Target, a nuclear transport factor 2 family protein from Gammaproteobacteria (possibly one domain of it): MSQNAGTHDLQAVQAILMQYFDGLHRADTQKLSSIFDPHARLYAPGVRRSKKQWLELVANRPVPEALGHPFAYQVLSIELCGEQAMAKVSCPLLGRQFIDYLGLLKEDGDWRIVSKLYADNPFTPLNKTEEKPCHT

Starting nanobody (VHH): QVKLQESGGGLVQPGESLTLSCAVSVRDFSDVLVGWYRQAPGKQREMVASILDPRGIYYLDSVKGRFTVSRDNTKNTVKLQMNSLKPEDTAIYYCNAAPLEGGDIQSYWGQGTQVTVSS

A model of the two together, with the target as the first chain:
């Protein structure tokens, strides 16, 4: 069978990202655990965090949906190459403006997040023509 | 290292008022989401009011118009003014603060303050 695996894989990665946003918005640690690799690592400036440590933070903080916060998460880009992907997403969360770079792998037919590189990037939502770039 | 101290609870009659206060020892307090939660015996903890200055104010439907949350960024405090109190408002009231620390949102809870509205 000759199929365009890239199209199916892109849809699978996009579905993971929608589950990620829903998991953050509802603080659904079970859903978040299911889309993260068991050995996933999370990196913020000055901090290295295990999947377990991160899910404990999520479980013990206010729930955005319960607070009436808007569902305003966005996929900014997805780069897909074979069995690897990098997604850049915007997560306005509990008053912060996270930009996440999510590394994903396909293993045994399943896509999982294996790394999260993130920082609060206080970008003003009042000016859409003036963006604070993430530099190269 | 972040500490929250609630005060202002007590025993009151129906229709009376109380003001709860939460002192929050955190850097950059003005950027911190703060909320009041309550837990009555046998019930789950529920959000009562939250404030993320000044447009992020949310209330539980049953307290809208009776309760007002406010913050004083110079004193690092959040207050909950509770008017027209009813017996169903009886609960332990907890303060929560969610500062950015270590690159992610943390969550700190106070010890709680008892509010009892006599029936």
């Amino acid at each position: 069978m000759s199929q365009n695996a890239g199209t199916h894989d892109l849809q699978a990665v996009q579905a993971i990202l929608m589950q990620y946003f829903d998991g953050l918005h509802r603080a659904d640690t079970q859903k978040l655990s299911s889309i993260f690799d068991p050995h996933a690592r999370l990196y913020a400036p000055g901090v290295r965090r295990s999947k377990k440590q991160w899910l404990e933070l999520v479980a013990n903080r206010p729930v955005p949906e319960a607070l009436g916060h808007p569902f305003a998460y966005q996929v900014l880009s997805i780069e897909l190459c074979g069995e690897q992907a990098m997604a850049k997403v915007s997560c306005p969360l509990l008053g912060r403006q996270f930009i996440d770079y999510l590394g994903l792998l396909k293993e045994d037919g399943d896509w999982r997040i294996v790394s999260k590189l993130y920082a609060d990037n206080p970008f003003t939502p009042l000016n859409k023509t003036e963006e604070k770039p993430c530099h190269t | 290292q972040v500490k929250l101290q609630e005060s202002g609870g007590g025993l009151v009659q129906p229709g009376e008022s109380l003001t709860l206060s939460c002192a929050v020892s955190v850097r950059d307090f003005s950027d911190v989401l703060v909320g009041w939660y309550r837990q009555a015996p046998g019930k789950q903890r529920e959000m009562v009011a939250s404030i993320l200055d000044p447009r992020g104010i949310y209330y539980l439907d049953s307290v809208k118009g009776r309760f007002t949350v406010s913050r004083d960024n110079t004193k690092n405090t959040v207050k909950l003014q509770m008017n027209s109190l009813k017996p169903e408002d009886t609960a332990i009231y907890y303060c929560n603060a969610a500062p950015l620390e270590g690159g992610d949102i943390q969550s700190y809870w106070g010890q709680g303050t008892q509010v009892t509205v006599s029936s």

Residues are numbered sequentially along each chain, without an antibody numbering scheme. The target site comprised helix residues W54, L57, N60, A66 and L67, strand residues A44, V47, R49, L93, R96, F98, Y118 and D120, and loop residues R61, P62, H69, L94 and G95. The nanobody met it mainly through CDR3, with help from CDR1, CDR2 and the framework.

All structures and binding outcomes here were computed, not measured. Mutations were made in the nanobody, each time on the best design so far, called the template.

## Variant 1

Two CDR3 residues changed: G to Y at position 103 and Q to Y at position 106. G103 had grazed target A44, F98 and Y118, and Q106 had brushed target R49 and L57.

The modelled interface deteriorated sharply, and no reliable binding arrangement emerged. A tyrosine may not have fitted where glycine had been, though either mutation could have been responsible.

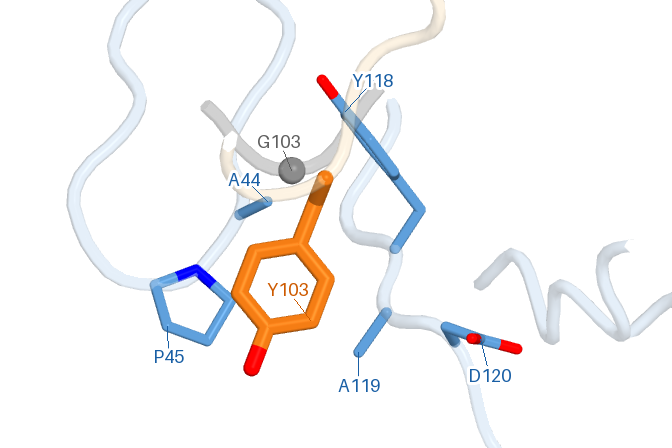
G to Y at position 103 near target A44, Y118 and D120, with the old side chain gray, the new one orange and target residues blue. Here and below, any dashes link polar atoms that lie close in one sampled model; only those that persist from model to model count as bonds in the text.

## Variant 2

The mutation was L to T at position 100, in CDR3, where leucine had rested against target R96, F98 and D120.

This variant was predicted to bind far more weakly and could not be placed with confidence. Threonine is shorter and more polar, and probably could not cover the target's F98 ring and the aliphatic stem of its R96.

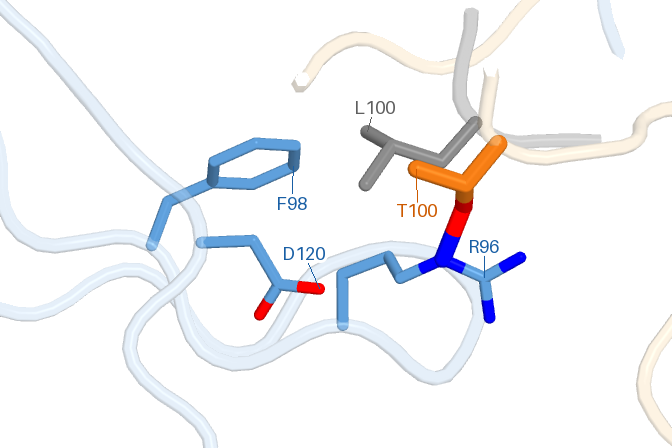
L to T at position 100, with target R96, F98 and D120.

## Variant 3

This combined V to A at position 32 (CDR1), L to K at position 52 (CDR2) and I to F at position 105 (CDR3). V32 had skimmed target R96, L52 had lain against target G95, and I105 had nestled among target R61, L93, L94, R96 and F98.

A large deterioration of the modelled interface followed, leaving its geometry uncertain. Crowding by the ring at 105 or the new charge at 52 might explain it, but neither was tested alone.

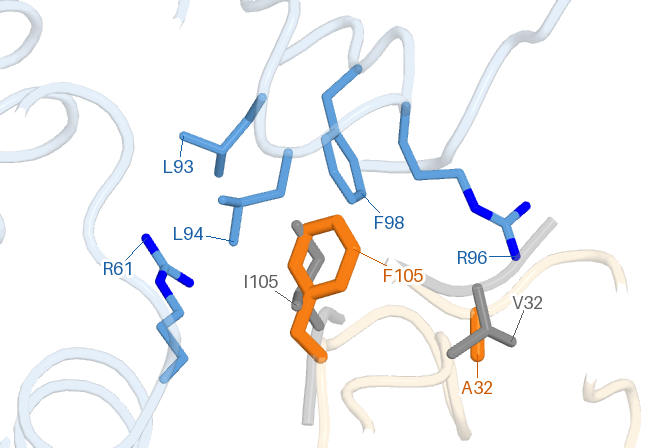
I to F at position 105 and V to A at position 32, with target R61, L93, L94, R96 and F98.

## Variant 4

V to A at position 32 was paired with G to F at position 102, in CDR3. V32 had been marginally in contact with target R96, and the G102 backbone had hydrogen-bonded to target R49.

The modelled interface improved, and this became the template. A32 still grazed target R96 and F102 kept the backbone bond, so the contacts explained neither the gain nor which mutation supplied it. The result did make A32 an unlikely culprit in variant 3.

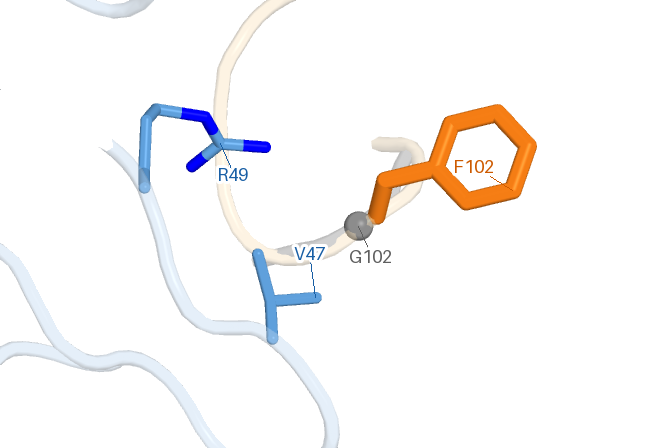
G to F at position 102, beside target V47 and R49.

## Variant 5

The mutations were A to V at position 32 and, in CDR3, P to L at position 99 and Q to G at position 106. A32 and P99 had lightly touched target R96, as Q106 had target R49 and L57.

Binding was predicted to be weaker. V32 and G106 made no lasting target contact, L99 still brushed target R96, and nanobody D31 gained a salt bridge to that arginine. Losing a proline and adding a glycine may have loosened CDR3, although restoring valine could also have contributed.

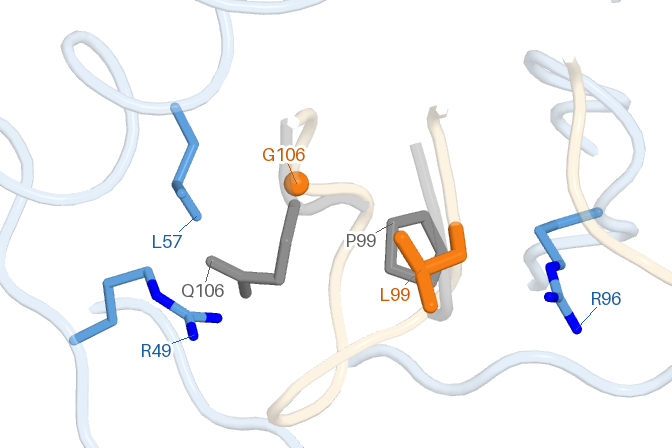
Q to G at position 106 and P to L at position 99, with target R49, L57 and R96.

## Variant 6

A single mutation, F to Q at position 102, replaced the residue whose backbone bonded to target R49.

The modelled interface was essentially unchanged, and the template kept F102. Q102 made the same hydrogen bond, which suggested that the main chain did the work here and an aromatic ring was unnecessary.

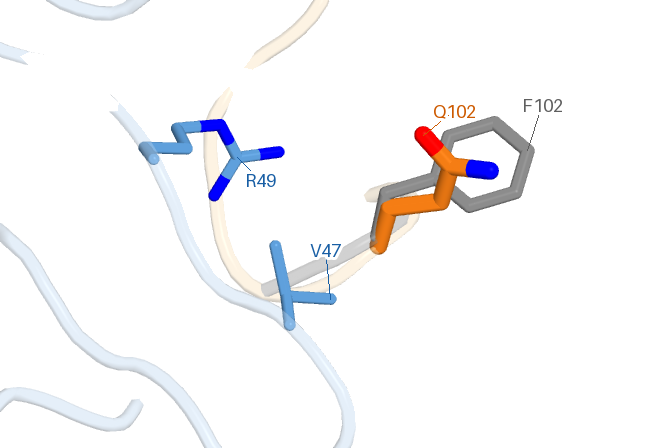
F to Q at position 102, beside target V47 and R49.

## Variant 7

Each CDR took a mutation: L to P at position 33, Y to D at position 58 and S to T at position 107. L33 had leaned on target P62 and L94, and Y58 on target L67, G68 and H69. S107 had touched target R61 and hydrogen-bonded to the target's N60 backbone.

Predicted binding was much weaker, with no dependable model of the complex. Proline could have distorted CDR1, or aspartate could have been costly beside a hydrophobic residue; the effects could not be separated.

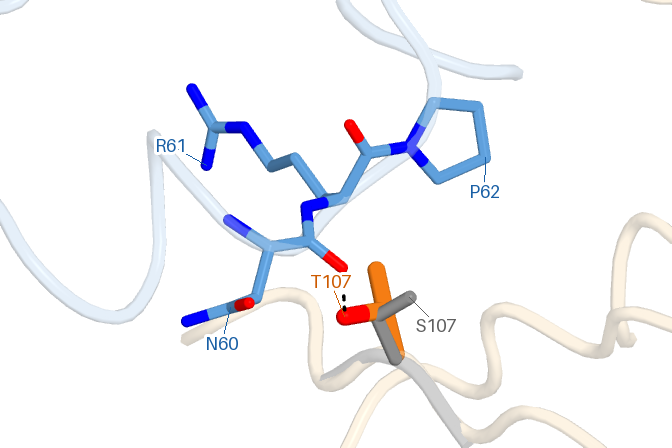
S to T at position 107, with target N60, R61 and P62.

## Variant 8

Here the only mutation was L to R at position 33, where the CDR1 leucine had contacted target P62 and L94.

The modelled interface deteriorated severely, and the nanobody found no convincing position. This nonpolar patch probably suited leucine much better than a long, charged side chain. Losing L33 might also have contributed in variant 7.

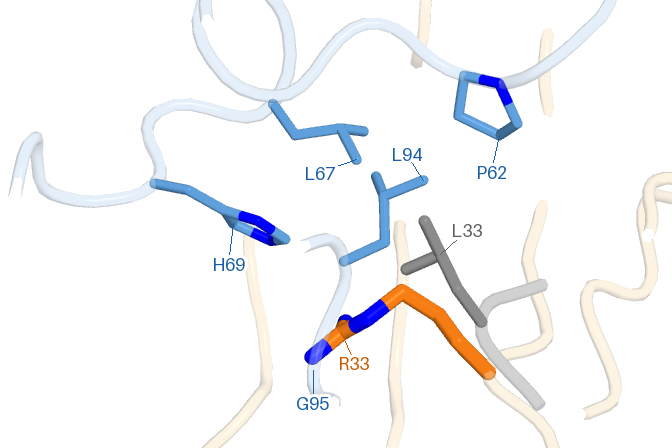
L to R at position 33, with target P62, L67, H69 and L94.

## Variant 9

G to A at position 103 added a methyl group where glycine had lain in light contact with target A44, V47, R49, F98 and Y118.

The variant was predicted to bind much more weakly, and its placement was unreliable. Either there was no room for a side chain, or the loop needed backbone angles that only glycine readily adopts. Both readings fitted variant 1.

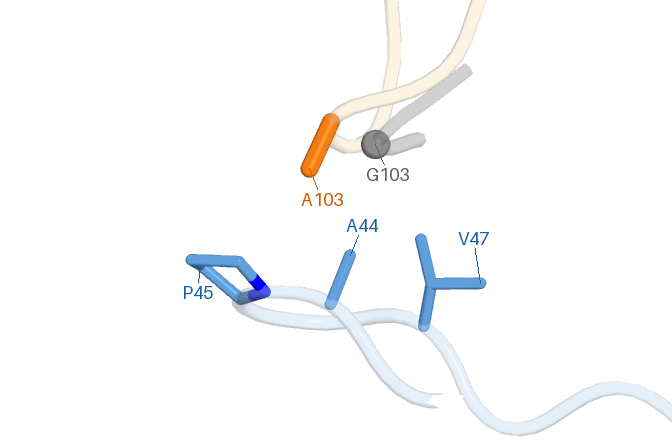
G to A at position 103, with target A44, P45 and V47.

## Variant 10

Adjacent CDR3 residues changed: G to K at position 103 and D to V at position 104. G103 had skirted the target's strands. D104 had hydrogen-bonded to target W54 and Y118, pressed against target L57 and Y118, and formed a salt bridge with target R61.

Again the modelled interface deteriorated greatly, yielding no trustworthy complex. Valine cannot make aspartate's polar side-chain bonds, but losing G103 had already been enough alone, so the cost of losing D104 remained unknown.

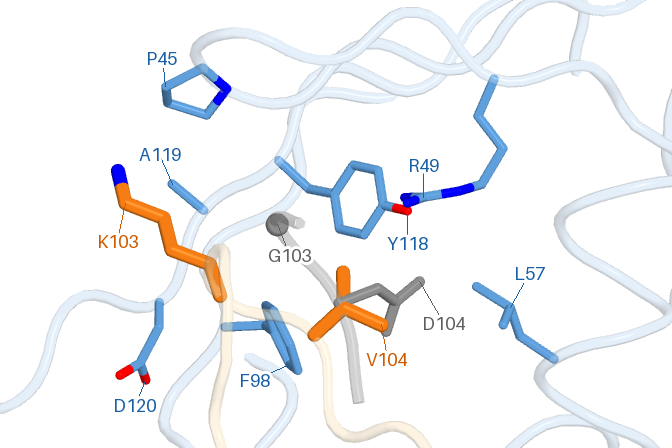
D to V at position 104 and G to K at position 103, laid onto the template's pose, with target R49, L57, F98 and Y118.

## Variant 11

This carried Y to R at position 58, L to D at position 100 and F to Y at position 102. Y58 had covered target L67, G68 and H69, L100 had met target R96, F98 and D120, and the F102 backbone had bonded to target R49.

Far weaker binding was predicted, without a settled binding mode. Given variant 2, position 100 was the leading suspect: aspartate removed hydrophobic surface and would bring negative charge near target D120.

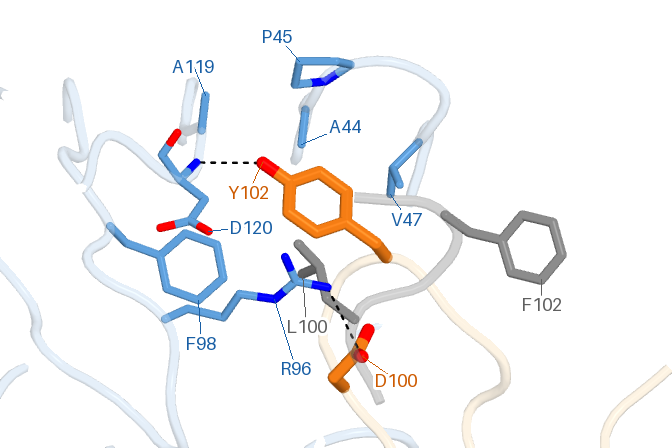
F to Y at position 102 and L to D at position 100, with target V47, R96, F98 and D120.

## Variant 12

Y to S at position 58 removed the CDR2 ring that had lain along target L67, G68 and H69.

The variant was predicted to bind more tightly and became the template. S58 hydrogen-bonded to the target's L67 backbone, while nanobody Y37 and N96 came to rest against target P62. The small, neutral side chain may have let the nanobody settle closer. Tyrosine was thus dispensable, although its charged replacements had appeared only in combinations and could not be judged.

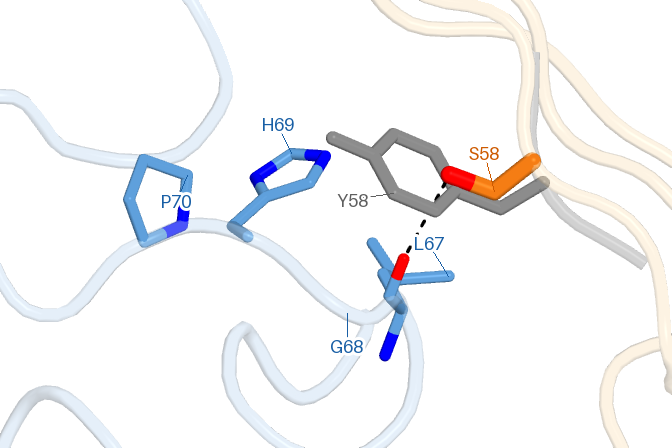
Y to S at position 58, with target L67, G68, H69 and P70.

## Variant 13

L to F at position 52 accompanied P to L at position 99. L52 had sat against target G95, and P99 had just reached target R96.

The modelled interface deteriorated. Both new residues kept those contacts, and nanobody D31 gained a salt bridge to target R96 and nanobody W109 a hydrogen bond to target N60. However, nanobody D104 lost its bond to target W54, perhaps because CDR3 shifted. L99 had also featured in variant 5, casting suspicion on it without isolating it.

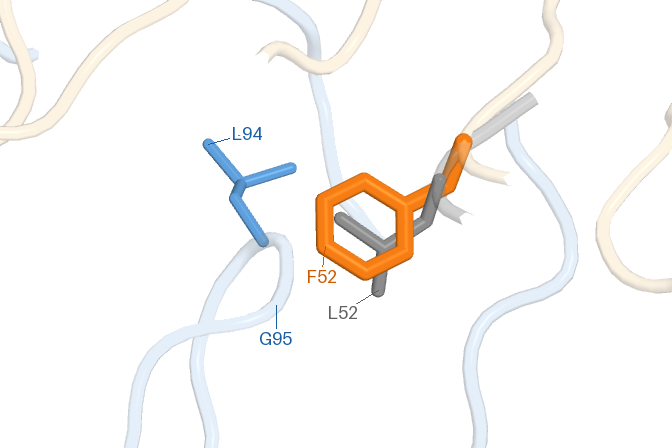
L to F at position 52, beside target L94 and G95.

## Variant 14

The mutations were D to E at position 31 (CDR1), and S to A at position 50 and G to T at position 56 (both CDR2). The D31 backbone had hydrogen-bonded to target R96, S50 had grazed target L67, and G56 had made no consistent contact.

Tighter binding was predicted, making this the template. E31 and A50 kept their predecessors' contacts, T56 brushed target H69, and nanobody S58 now also nestled against target L67. Nanobody L33 lost contact with target L94, and nanobody Y37 with target P62. A snugger CDR2 fit may have helped, but no single mutation could be credited.

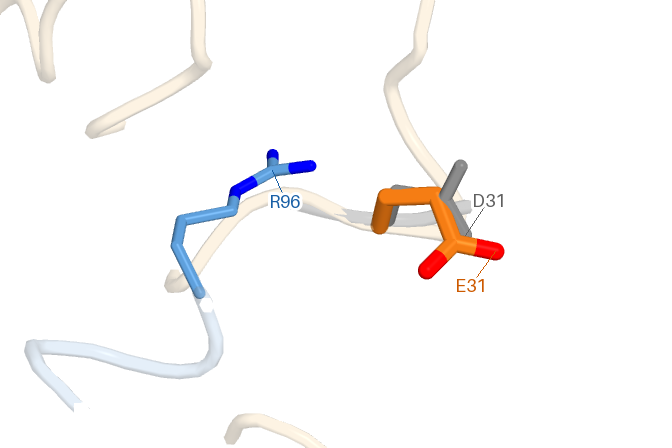
D to E at position 31, beside target R96.

## Variant 15

CDR3 received F to V at position 102, G to F at position 103 and I to L at position 105. The F102 backbone had bonded to target R49, G103 had skimmed the target's strands, and I105 had sat among target R61, L93, L94, R96 and F98.

The modelled interface deteriorated drastically, and no credible arrangement was found. Losing G103 probably sufficed, so little could be learned about V102 or L105.

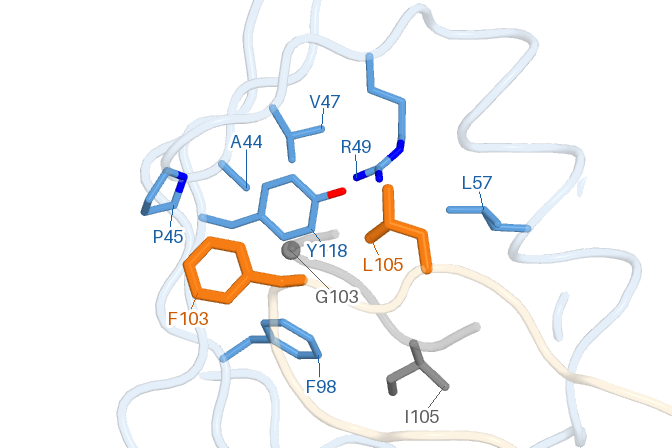
I to L at position 105 and G to F at position 103, laid onto the template's pose, with target R49, L57, F98 and Y118.

## Variant 16

V to L at position 34 altered a CDR1 residue with no persistent target contact.

Predicted binding stayed about the same, and the template was retained. L34 likewise made no lasting contact, which probably explained the indifference.

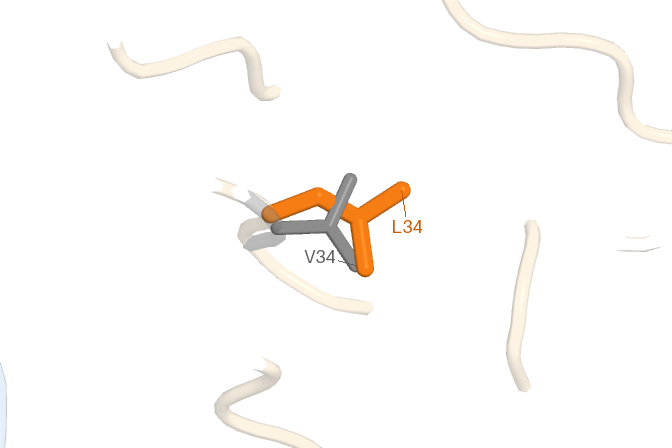
V to L at position 34, with no target residue close enough to be drawn.

## The final design and what the target favored

Variant 14 was the best overall, carrying E31, A32, A50, T56, S58 and F102. It was predicted to bind far more tightly than the starting nanobody, with a confidently modelled interface.

Final sequence: QVKLQESGGGLVQPGESLTLSCAVSVRDFSEALVGWYRQAPGKQREMVAAILDPRTISYLDSVKGRFTVSRDNTKNTVKLQMNSLKPEDTAIYYCNAAPLEFGDIQSYWGQGTQVTVSS

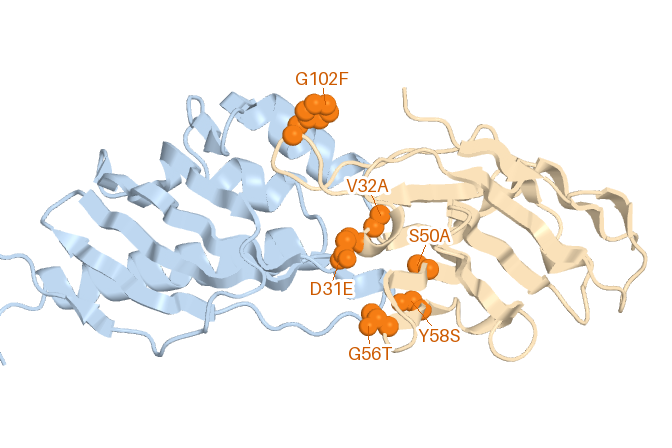
The final complex, with the target pale blue, the nanobody pale orange and side chains that differ from the start as orange spheres.

The predictions most clearly favored glycine at nanobody position 103, leucine at 100 against target R96 and F98, and leucine at 33 against target P62. Nanobody D104 supplied an acidic partner for target W54, Y118 and R61, and I105 supplied hydrophobic packing near target L93, L94 and F98. Both remained central, although neither was mutated alone.

Around this core, the models favored a small, neutral serine at 58, bonding to the target's L67 backbone. Positions 31 and 102 bonded through their main chains, and 102 accepted phenylalanine or glutamine about equally. Nanobody M47, L52 and A98 added packing, while S107 and W109 bonded to the target's N60 backbone.

The predictions argued against any side chain at 103, a shorter polar residue at 100, arginine at 33 and, less certainly, replacing P99. An extra salt bridge to target R96 was no guarantee of progress, since both variants that gained it were predicted to bind more weakly.